# Design review: a nanobody against a bacterial VOC domain-containing protein

The target is a VOC domain-containing protein from bacteria, shown here as a sequence that may be one domain of it: MSETTKPNPVTPYLSVRNGIEAISFYEQAFGAEEAERYEFEGKLGHAALRINGGVIFMADEFPEHEAMTGNVAPPTLGDRTTFTISLQVDDADAWHQRAVEAGCTSIRDVTEEFFGRHGKVRDPYGHVWSLVTMKAKA

The starting nanobody, which is the first reference and is numbered sequentially along the chain: QVQLQESGGGLVQAGGSLRLSCAASGSILNAYVVGWYRQAPGKQREFVAISLIQFIIYAGSVKGRFTISRDNAKNTVYLQMNSLEPEDTAVYYCNVRLENKDYWGQGTQVTVSA

Modelled complex:
Amino acid sequence: MSETTKPNPVTPYLSVRNGIEAISFYEQAFGAEEAERYEFEGKLGHAALRINGGVIFMADEFPEHEAMTGNVAPPTLGDRTTFTISLQVDDADAWHQRAVEAGCTSIRDVTEEFFGRHGKVRDPYGHVWSLVTMKAKA
Amino acid sequence: QVQLQESGGGLVQAGGSLRLSCAASGSILNAYVVGWYRQAPGKQREFVAISLIQFIIYAGSVKGRFTISRDNAKNTVYLQMNSLEPEDTAVYYCNVRLENKDYWGQGTQVTVSA
Repeated sequence: MSETTKPNPVTPYLSVRNGIEAISFYEQAFGAEEAERYEFEGKLGHAALRINGGVIFMADEFPEHEAMTGNVAPPTLGDRTTFTISLQVDDADAWHQRAVEAGCTSIRDVTEEFFGRHGKVRDPYGHVWSLVTMKAKA
Repeated sequence: QVQLQESGGGLVQAGGSLRLSCAASGSILNAYVVGWYRQAPGKQREFVAISLIQFIIYAGSVKGRFTISRDNAKNTVYLQMNSLEPEDTAVYYCNVRLENKDYWGQGTQVTVSA
């Protein structure tokens, strides 16, 4: 039981604005399941979301604590980020469509690549996701 | 289910120090939110320190004097209390949040004499 909620050894920790609302967004966009949620003074202090068998962490940005956190949300960086989360899924077309319908912006529509189907979105919080369905080994 | 037991409270003179411990009956490795709260007579319970993965929050009245820490191998959360003041007199409770549930200890009394 506790091991099924344990994060992978490498777990992205996303900083956002409006993190409480973002939980519902990720549930809608990526089928996220809330494993943990902690709210503090109207902001999201910590959340753990299960997405397609993996885990991400998320919290609101706390610029007043940046010396300890080391980061801020994409809007505070001019809507830029330094990484893309690659989400392996069974049907990149369906996942990309669901994400866009939930409010993501398509950066790249899903196309056939040498490794499989690949599309890319930016979510309303500024984070970037690749949606990938790998080919069976060629 | 986790049971929590605080210890280390007692009577101390102003300016003194105490270290509170909160022993958990099971693993707290995946408890990403832990904290200490206190309740003085006739007052509502207030937070003292909350440890999140990304940072730690201290109540303004204890910042610089109190330090929260934890030892996951021992399933224990600590509160180091330095430069104690009579206004710190309260029952201190530890809190561990696991799987979206809050677990609380029964509390330990801290009394700071002038």

Every effect described below is judged from a computed model of the complex; neither structures nor outcomes are measured.

## 1. N30P

The N30P mutation, compared with the reference, is predicted to preserve affinity for the target. The starting design therefore stays the reference.

Residue 30 sits in CDR1, at the rim of the interface. The binder's Asn30 makes only marginal contact with the target's Thr5, Lys6, Pro7 and Glu36. Pro30 keeps just a light touch on Thr5. Proline cannot offer the polar side chain that asparagine has, but so little rests on this residue that the loss probably costs nothing.

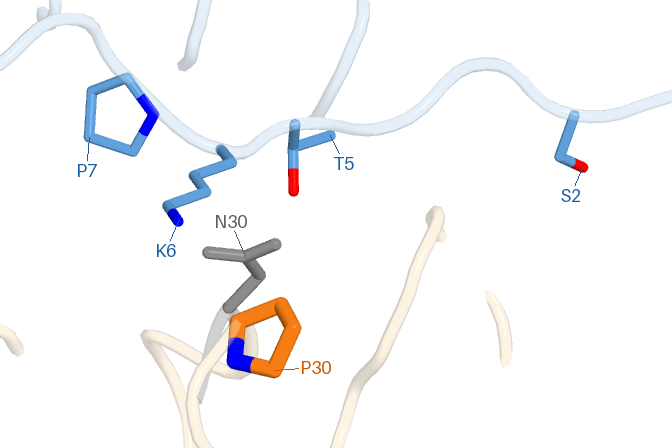
Close-up of N30P near target residues Ser2, Thr5, Lys6 and Pro7, with the old side chain in gray, the new one in orange and the target's residues in blue. Each close-up shows one of several predicted models, with close polar atoms joined by dashes; the discussion ignores those that don't recur across predictions.

## 2. E99D

For the E99D mutant, predicted target affinity versus the reference is similar. The starting design is kept.

Residue 99 is in CDR3. Glu99 lies at the fringe of the interface, close to the target's Ala35 and Glu36 without packing firmly on either. Asp99 is one carbon shorter and still places a negative charge near Glu36, which is also negative. Since the mutation swaps one acid for another, the mild repulsion expected there is probably much the same before and after.

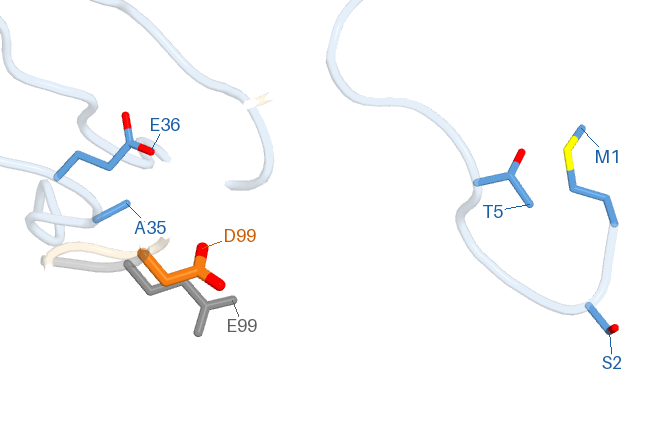
Close-up of E99D near target residues Met1, Ser2, Thr5, Ala35 and Glu36.

## 3. L52Y with L98K

The effect of L52Y and L98K together on predicted target engagement is a large reduction relative to the reference. Neither mutation is carried forward.

In the reference, Leu52 of CDR2 packs on the target's Tyr38, while Leu98 of CDR3 has no steady contact with the target. The model of this mutant does not settle on a reliable placement against the target, so there are no new contacts to compare. Tyr52 is bulkier and more polar than leucine, and Lys98 brings a positive charge. Either could be at fault, and the pair cannot be separated.

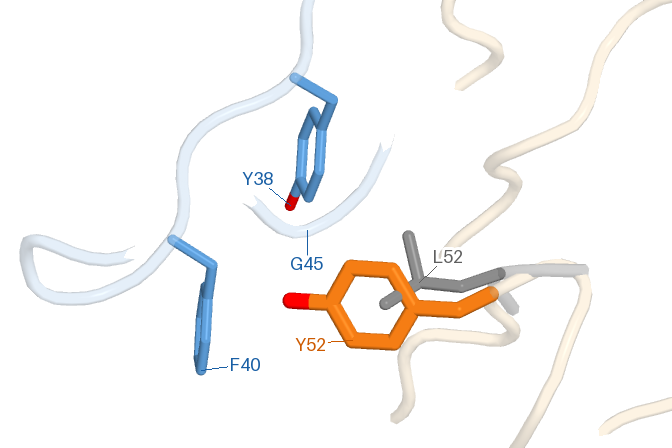
Close-up of L52Y near target residues Tyr38, Phe40 and Gly45.

## 4. F55E with E99D

In simulations of the complex with the target, the mutant carrying F55E and E99D is predicted to bind less favorably than the reference. The starting design remains in place.

Phe55, in CDR2, packs on the target's Phe62, His65, Met68 and Thr69. Glu55 still packs on Phe62 and Thr69 and forms a hydrogen bond to His65, but its contact with Met68 is gone. Elsewhere, the binder's Tyr32 gains Glu36, Phe47 gains Glu41 and Ile57 gains Phe62, while Asp99 has no steady contact.

E99D alone is predicted to be neutral, so suspicion falls on F55E, though this pair does not prove it. A likely reason is that a charged side chain is poorly suited to a place beside the nonpolar Phe62.

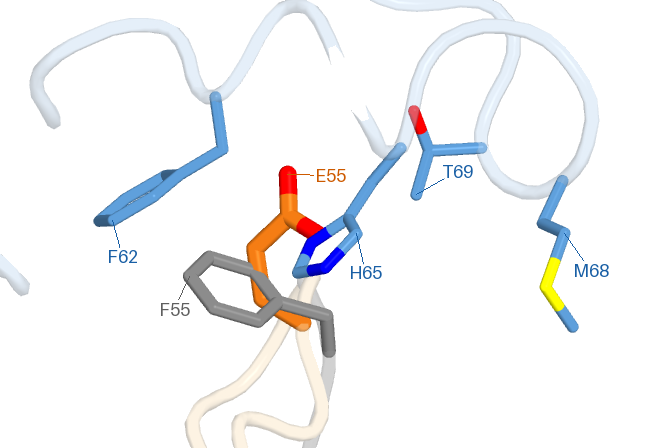
Close-up of F55E near target residues Phe62, His65, Met68 and Thr69.

## 5. E99W

The E99W mutation is thought to leave this binder just as able to bind the target, according to the prediction. The reference does not change.

Here the small acidic side chain at CDR3 position 99 gives way to a large aromatic one. Glu99 only grazes the target's Ala35 and Glu36; Trp99 instead packs on Glu3. The new contact brings no predicted gain, perhaps because this residue lies at the edge, where neither charge nor size matters much.

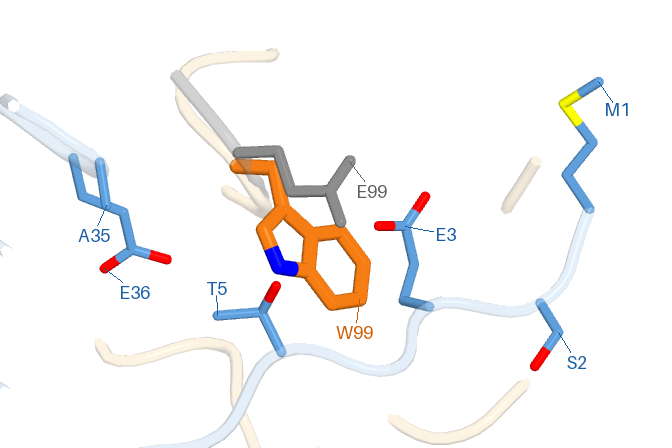
Close-up of E99W near target residues Met1, Ser2, Glu3, Thr5, Ala35 and Glu36.

## 6. F55H with I57V

Summary for F55H and I57V together: a predicted setback. The starting design is still the reference.

Both residues are in CDR2. Phe55 packs on the target's Phe62, His65, Met68 and Thr69, whereas His55 keeps only Phe62. Ile57 packs on Phe40; Val57 keeps that contact and adds Phe62. The whole binder also shifts on the target: Tyr32 gains Glu36 and Tyr37 gains a hydrogen bond to Tyr38, but Ile53 loses Phe57.

Histidine is more polar than phenylalanine, which may suit the nonpolar Phe62 less well. With two mutations and a shifted placement, however, the cause stays open.

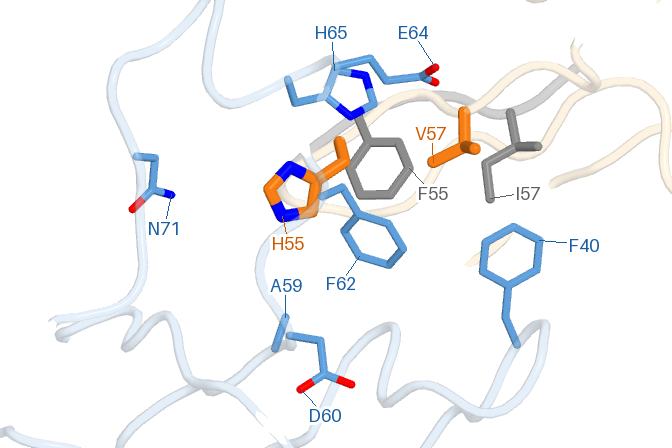
Close-up of F55H and I57V near target residues Phe40, Ala59, Asp60, Phe62, Glu64, His65 and Asn71.

## 7. Y32W

The Y32W mutation, compared with the reference, is predicted to preserve affinity for the target. The starting design is retained.

Tyr32, in CDR1, packs on the target's His46 and Phe57, and Trp32 packs on the same two residues. Both side chains are large and aromatic, which probably explains why one can stand in for the other.

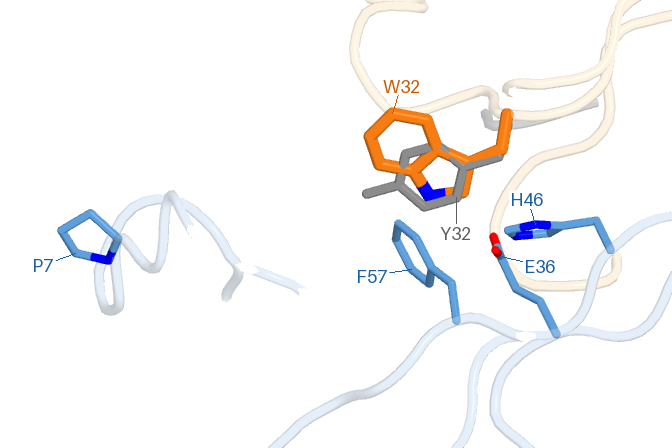
Close-up of Y32W near target residues Pro7, Glu36, His46 and Phe57.

## 8. F55A

For the F55A mutant, predicted target affinity versus the reference is higher. F55A is carried forward, and this mutant becomes the new reference.

Ala55 packs only on the target's Phe62, giving up Phe55's contacts with His65, Met68 and Thr69. Around it, CDR2 makes new ones: Leu52 packs on Phe62, and Gln54 forms a side-chain hydrogen bond to Ser15 and a backbone-to-backbone hydrogen bond with Met68. Ile53 loses Phe57.

Alanine is small and nonpolar, so it may relieve crowding and let its neighbors approach the target, without setting a polar or charged group against Phe62.

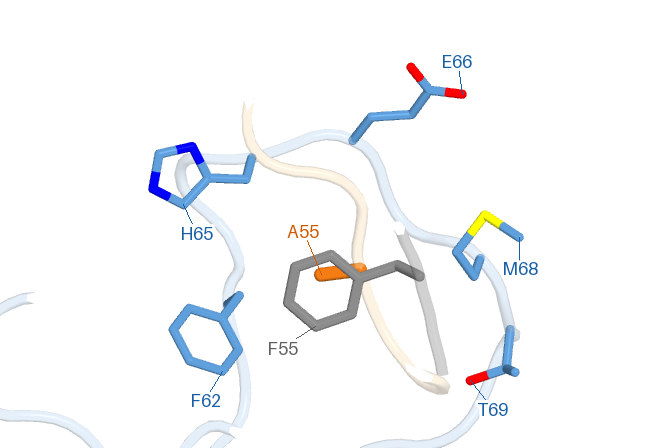
Close-up of F55A near target residues Phe62, His65, Glu66, Met68 and Thr69.

## 9. Y32F with N100Y

The effect of Y32F and N100Y together on predicted target engagement is a large reduction relative to the reference. Both mutations are dropped.

In CDR1, Phe32 packs on the target's His46 and Phe57, exactly as Tyr32 does. In CDR3, Asn100 packs on Glu36 and its side chain hydrogen-bonds to the backbone of Arg37. Tyr100 makes more contacts: it packs on Ala35, Glu36 and Arg37, with hydrogen bonds to Glu34 and to the backbone of Glu36. Meanwhile Ile50 loses Tyr38, and Gln54 loses its hydrogen bonds to Ser15 and Thr69.

The added contacts at residue 100 do not explain the drop. The much larger tyrosine may disturb the fit elsewhere, but the pair leaves the blame unassigned.

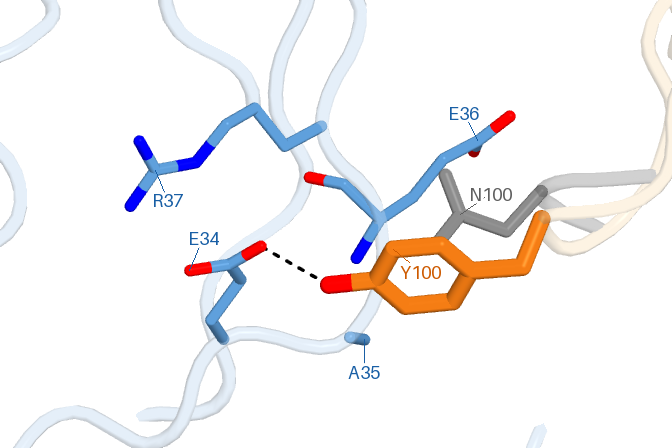
Close-up of N100Y near target residues Glu34, Ala35, Glu36 and Arg37.

## 10. I57F

In simulations of the complex with the target, the I57F mutant is predicted to bind less favorably than the reference. The F55A design is kept.

In this reference, Ile57 packs on the target's Phe40, Phe62 and His65, and Phe57 of the mutant binder packs on the same three. The differences lie nearby in CDR2. Leu52 loses Phe62, and Gln54 loses its backbone hydrogen bond with Met68 and its side-chain one to Thr69, though it now packs on Thr69. Ala55 gains His65. The bulkier aromatic ring may push the loop out of its preferred position.

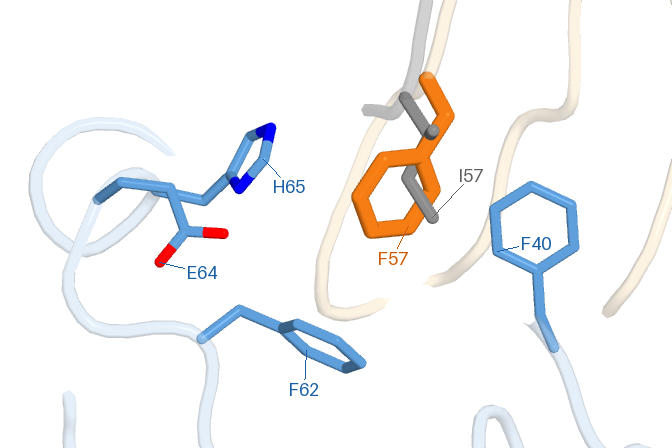
Close-up of I57F near target residues Phe40, Phe62, Glu64 and His65.

## 11. V33F

The V33F mutation is thought to leave this binder far less able to bind the target, again as a prediction. The F55A design holds its place.

Val33, in CDR1, packs on the target's Tyr38. Phe33 packs on both Tyr38 and His46, but neighboring Tyr32 loses His46 and Phe57, and Gln54 loses its hydrogen bond to Ser15. New contacts from Phe47 to Glu41 and from Ile53 to His46 do not make up for this. Phenylalanine is much larger than valine, and probably takes space that Tyr32 needs.

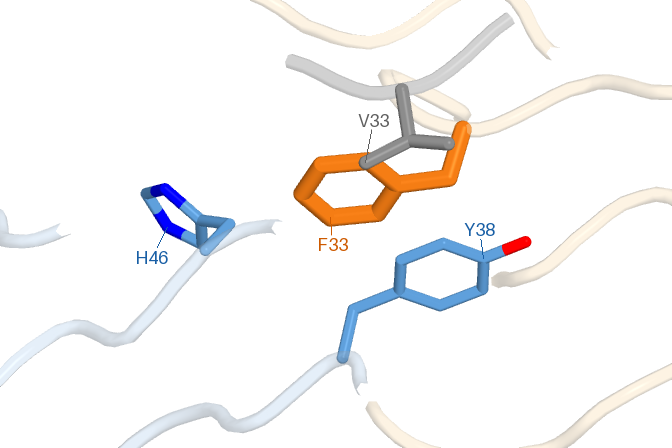
Close-up of V33F near target residues Tyr38 and His46.

## 12. I57S

Summary for I57S: a large predicted setback. The reference is unchanged.

Ser57 keeps the contact with the target's Phe40 but loses Phe62 and His65. Leu52 exchanges Phe62 for Phe40, and Gln54 gives up its hydrogen bonds with Met68 and Thr69 while packing on Ala59. Ala55 gains His65. Serine is small and polar, so it likely fills this largely aromatic surface poorly, where isoleucine offers a broad nonpolar side chain.

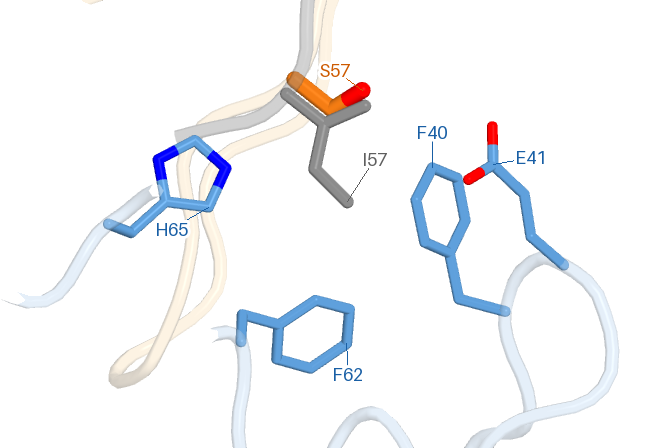
Close-up of I57S near target residues Phe40, Glu41, Phe62 and His65.

## 13. I50F

The I50F mutation, compared with the reference, is predicted to reduce affinity for the target sharply. It is not carried forward.

Ile50, in CDR2, packs on the target's Tyr38 and Phe40. With Phe50, the model finds no dependable placement, so the new contacts cannot be read. The extra bulk of phenylalanine may simply not fit here.

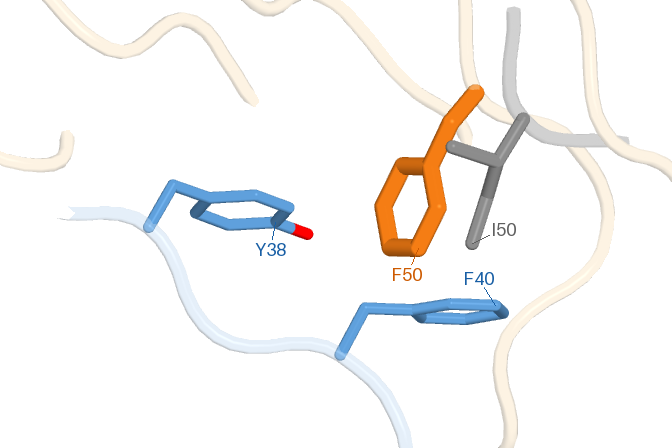
Close-up of I50F near target residues Tyr38 and Phe40.

## 14. Y58R with E99D

For the mutant carrying Y58R and E99D, predicted target affinity versus the reference is higher. Both mutations are carried forward with F55A, giving a new reference.

Tyr58, at the end of CDR2, has only slight contact with the target's Glu66. Arg58 forms a salt bridge with it, pairing a positive charge with a negative one. Asp99 remains peripheral, near Ser2 and Glu36, and Ile50 loses Tyr38. Because E99D is neutral by itself in the starting design, the salt bridge is the likelier source of the gain, though Y58R is not tested alone.

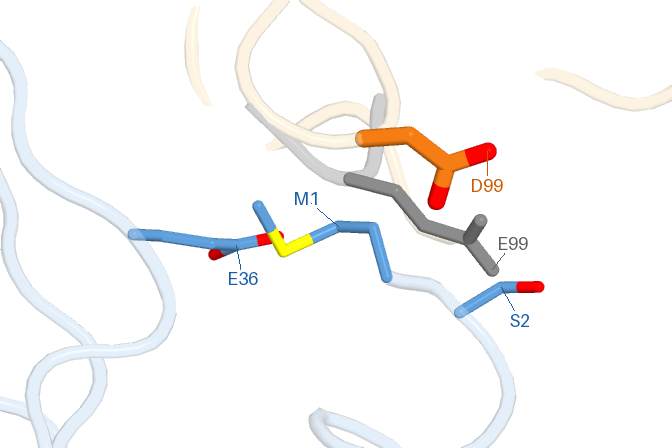
Close-up of E99D near target residues Met1, Ser2 and Glu36.

## 15. Q54A

The effect of Q54A on predicted target engagement is an improvement relative to the reference. The mutation is kept, and this mutant becomes the reference.

Gln54, in CDR2, packs on the target's Tyr13, and its side chain hydrogen-bonds to Ser15 and Thr69. Ala54 loses all of these and keeps only the backbone-to-backbone hydrogen bond with Met68. The contacts alone do not explain the gain. One possibility is that burying the polar glutamine costs more than its hydrogen bonds return.

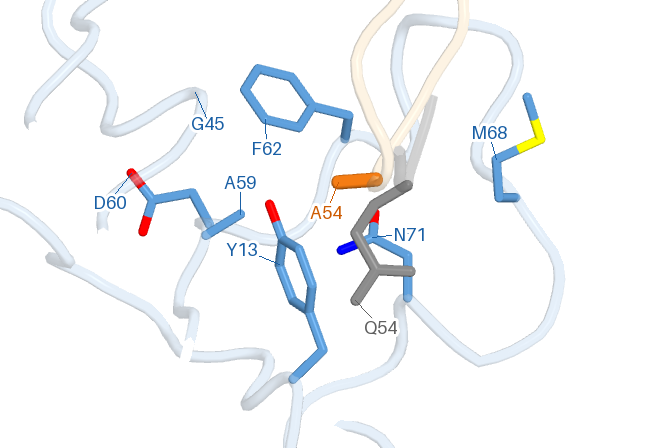
Close-up of Q54A near target residues Tyr13, Gly45, Ala59, Asp60, Phe62, Met68 and Asn71.

The last reference is the best design overall, with a predicted improvement over the start that is large. It carries Q54A, F55A, Y58R and E99D: QVQLQESGGGLVQAGGSLRLSCAASGSILNAYVVGWYRQAPGKQREFVAISLIAAIIRAGSVKGRFTISRDNAKNTVYLQMNSLEPEDTAVYYCNVRLDNKDYWGQGTQVTVSA

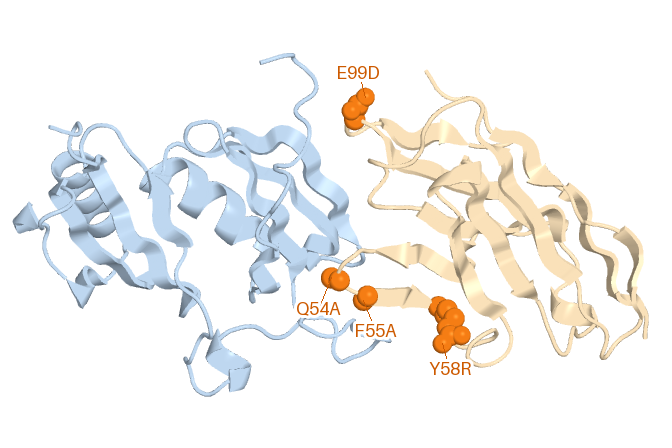
The whole final complex, with the target in pale blue, the binder in pale orange and the side chains that differ from the start as orange spheres.

## What this target wants from a binder

The predictions favor a nonpolar core of moderate size set against the target's Tyr38, Phe40 and Phe62. Val33, Ile50 and Ile57 supply much of it. Phenylalanine is unfavorable at each of these positions, and at 57 serine fares worse than phenylalanine. Leu52 belongs to the same core; tyrosine there fails, but only in company with L98K.

Position 32 wants a large aromatic side chain to cover His46 and Phe57. Tryptophan serves as well as tyrosine, while phenylalanine is tried only alongside N100Y, so its own effect is unknown.

At the tip of CDR2, small and nonpolar is favored: alanine does well at both 54 and 55. Glutamate and histidine at 55 appear only in unfavorable pairs, so the case against them is suggestive. At 58, a positive charge to meet Glu66 looks valuable, with the reservation that Y58R arrives together with E99D.

In CDR3, Arg97 hydrogen-bonds to the backbone of Arg37 and packs on Tyr38; it is never varied, so keeping it is the cautious choice. Asn100 also reaches the backbone of Arg37, and its one replacement, tyrosine, sits in a strongly unfavorable pair. Positions 30 and 99 tolerate the changes tried alone, which makes them poor places to look for large gains.

Above all, the predictions advise against judging a mutation by how many contacts it adds. Larger side chains at 33 and 57 keep or extend their own contacts while their neighbors lose theirs, and two of the favorable changes replace a larger side chain with alanine.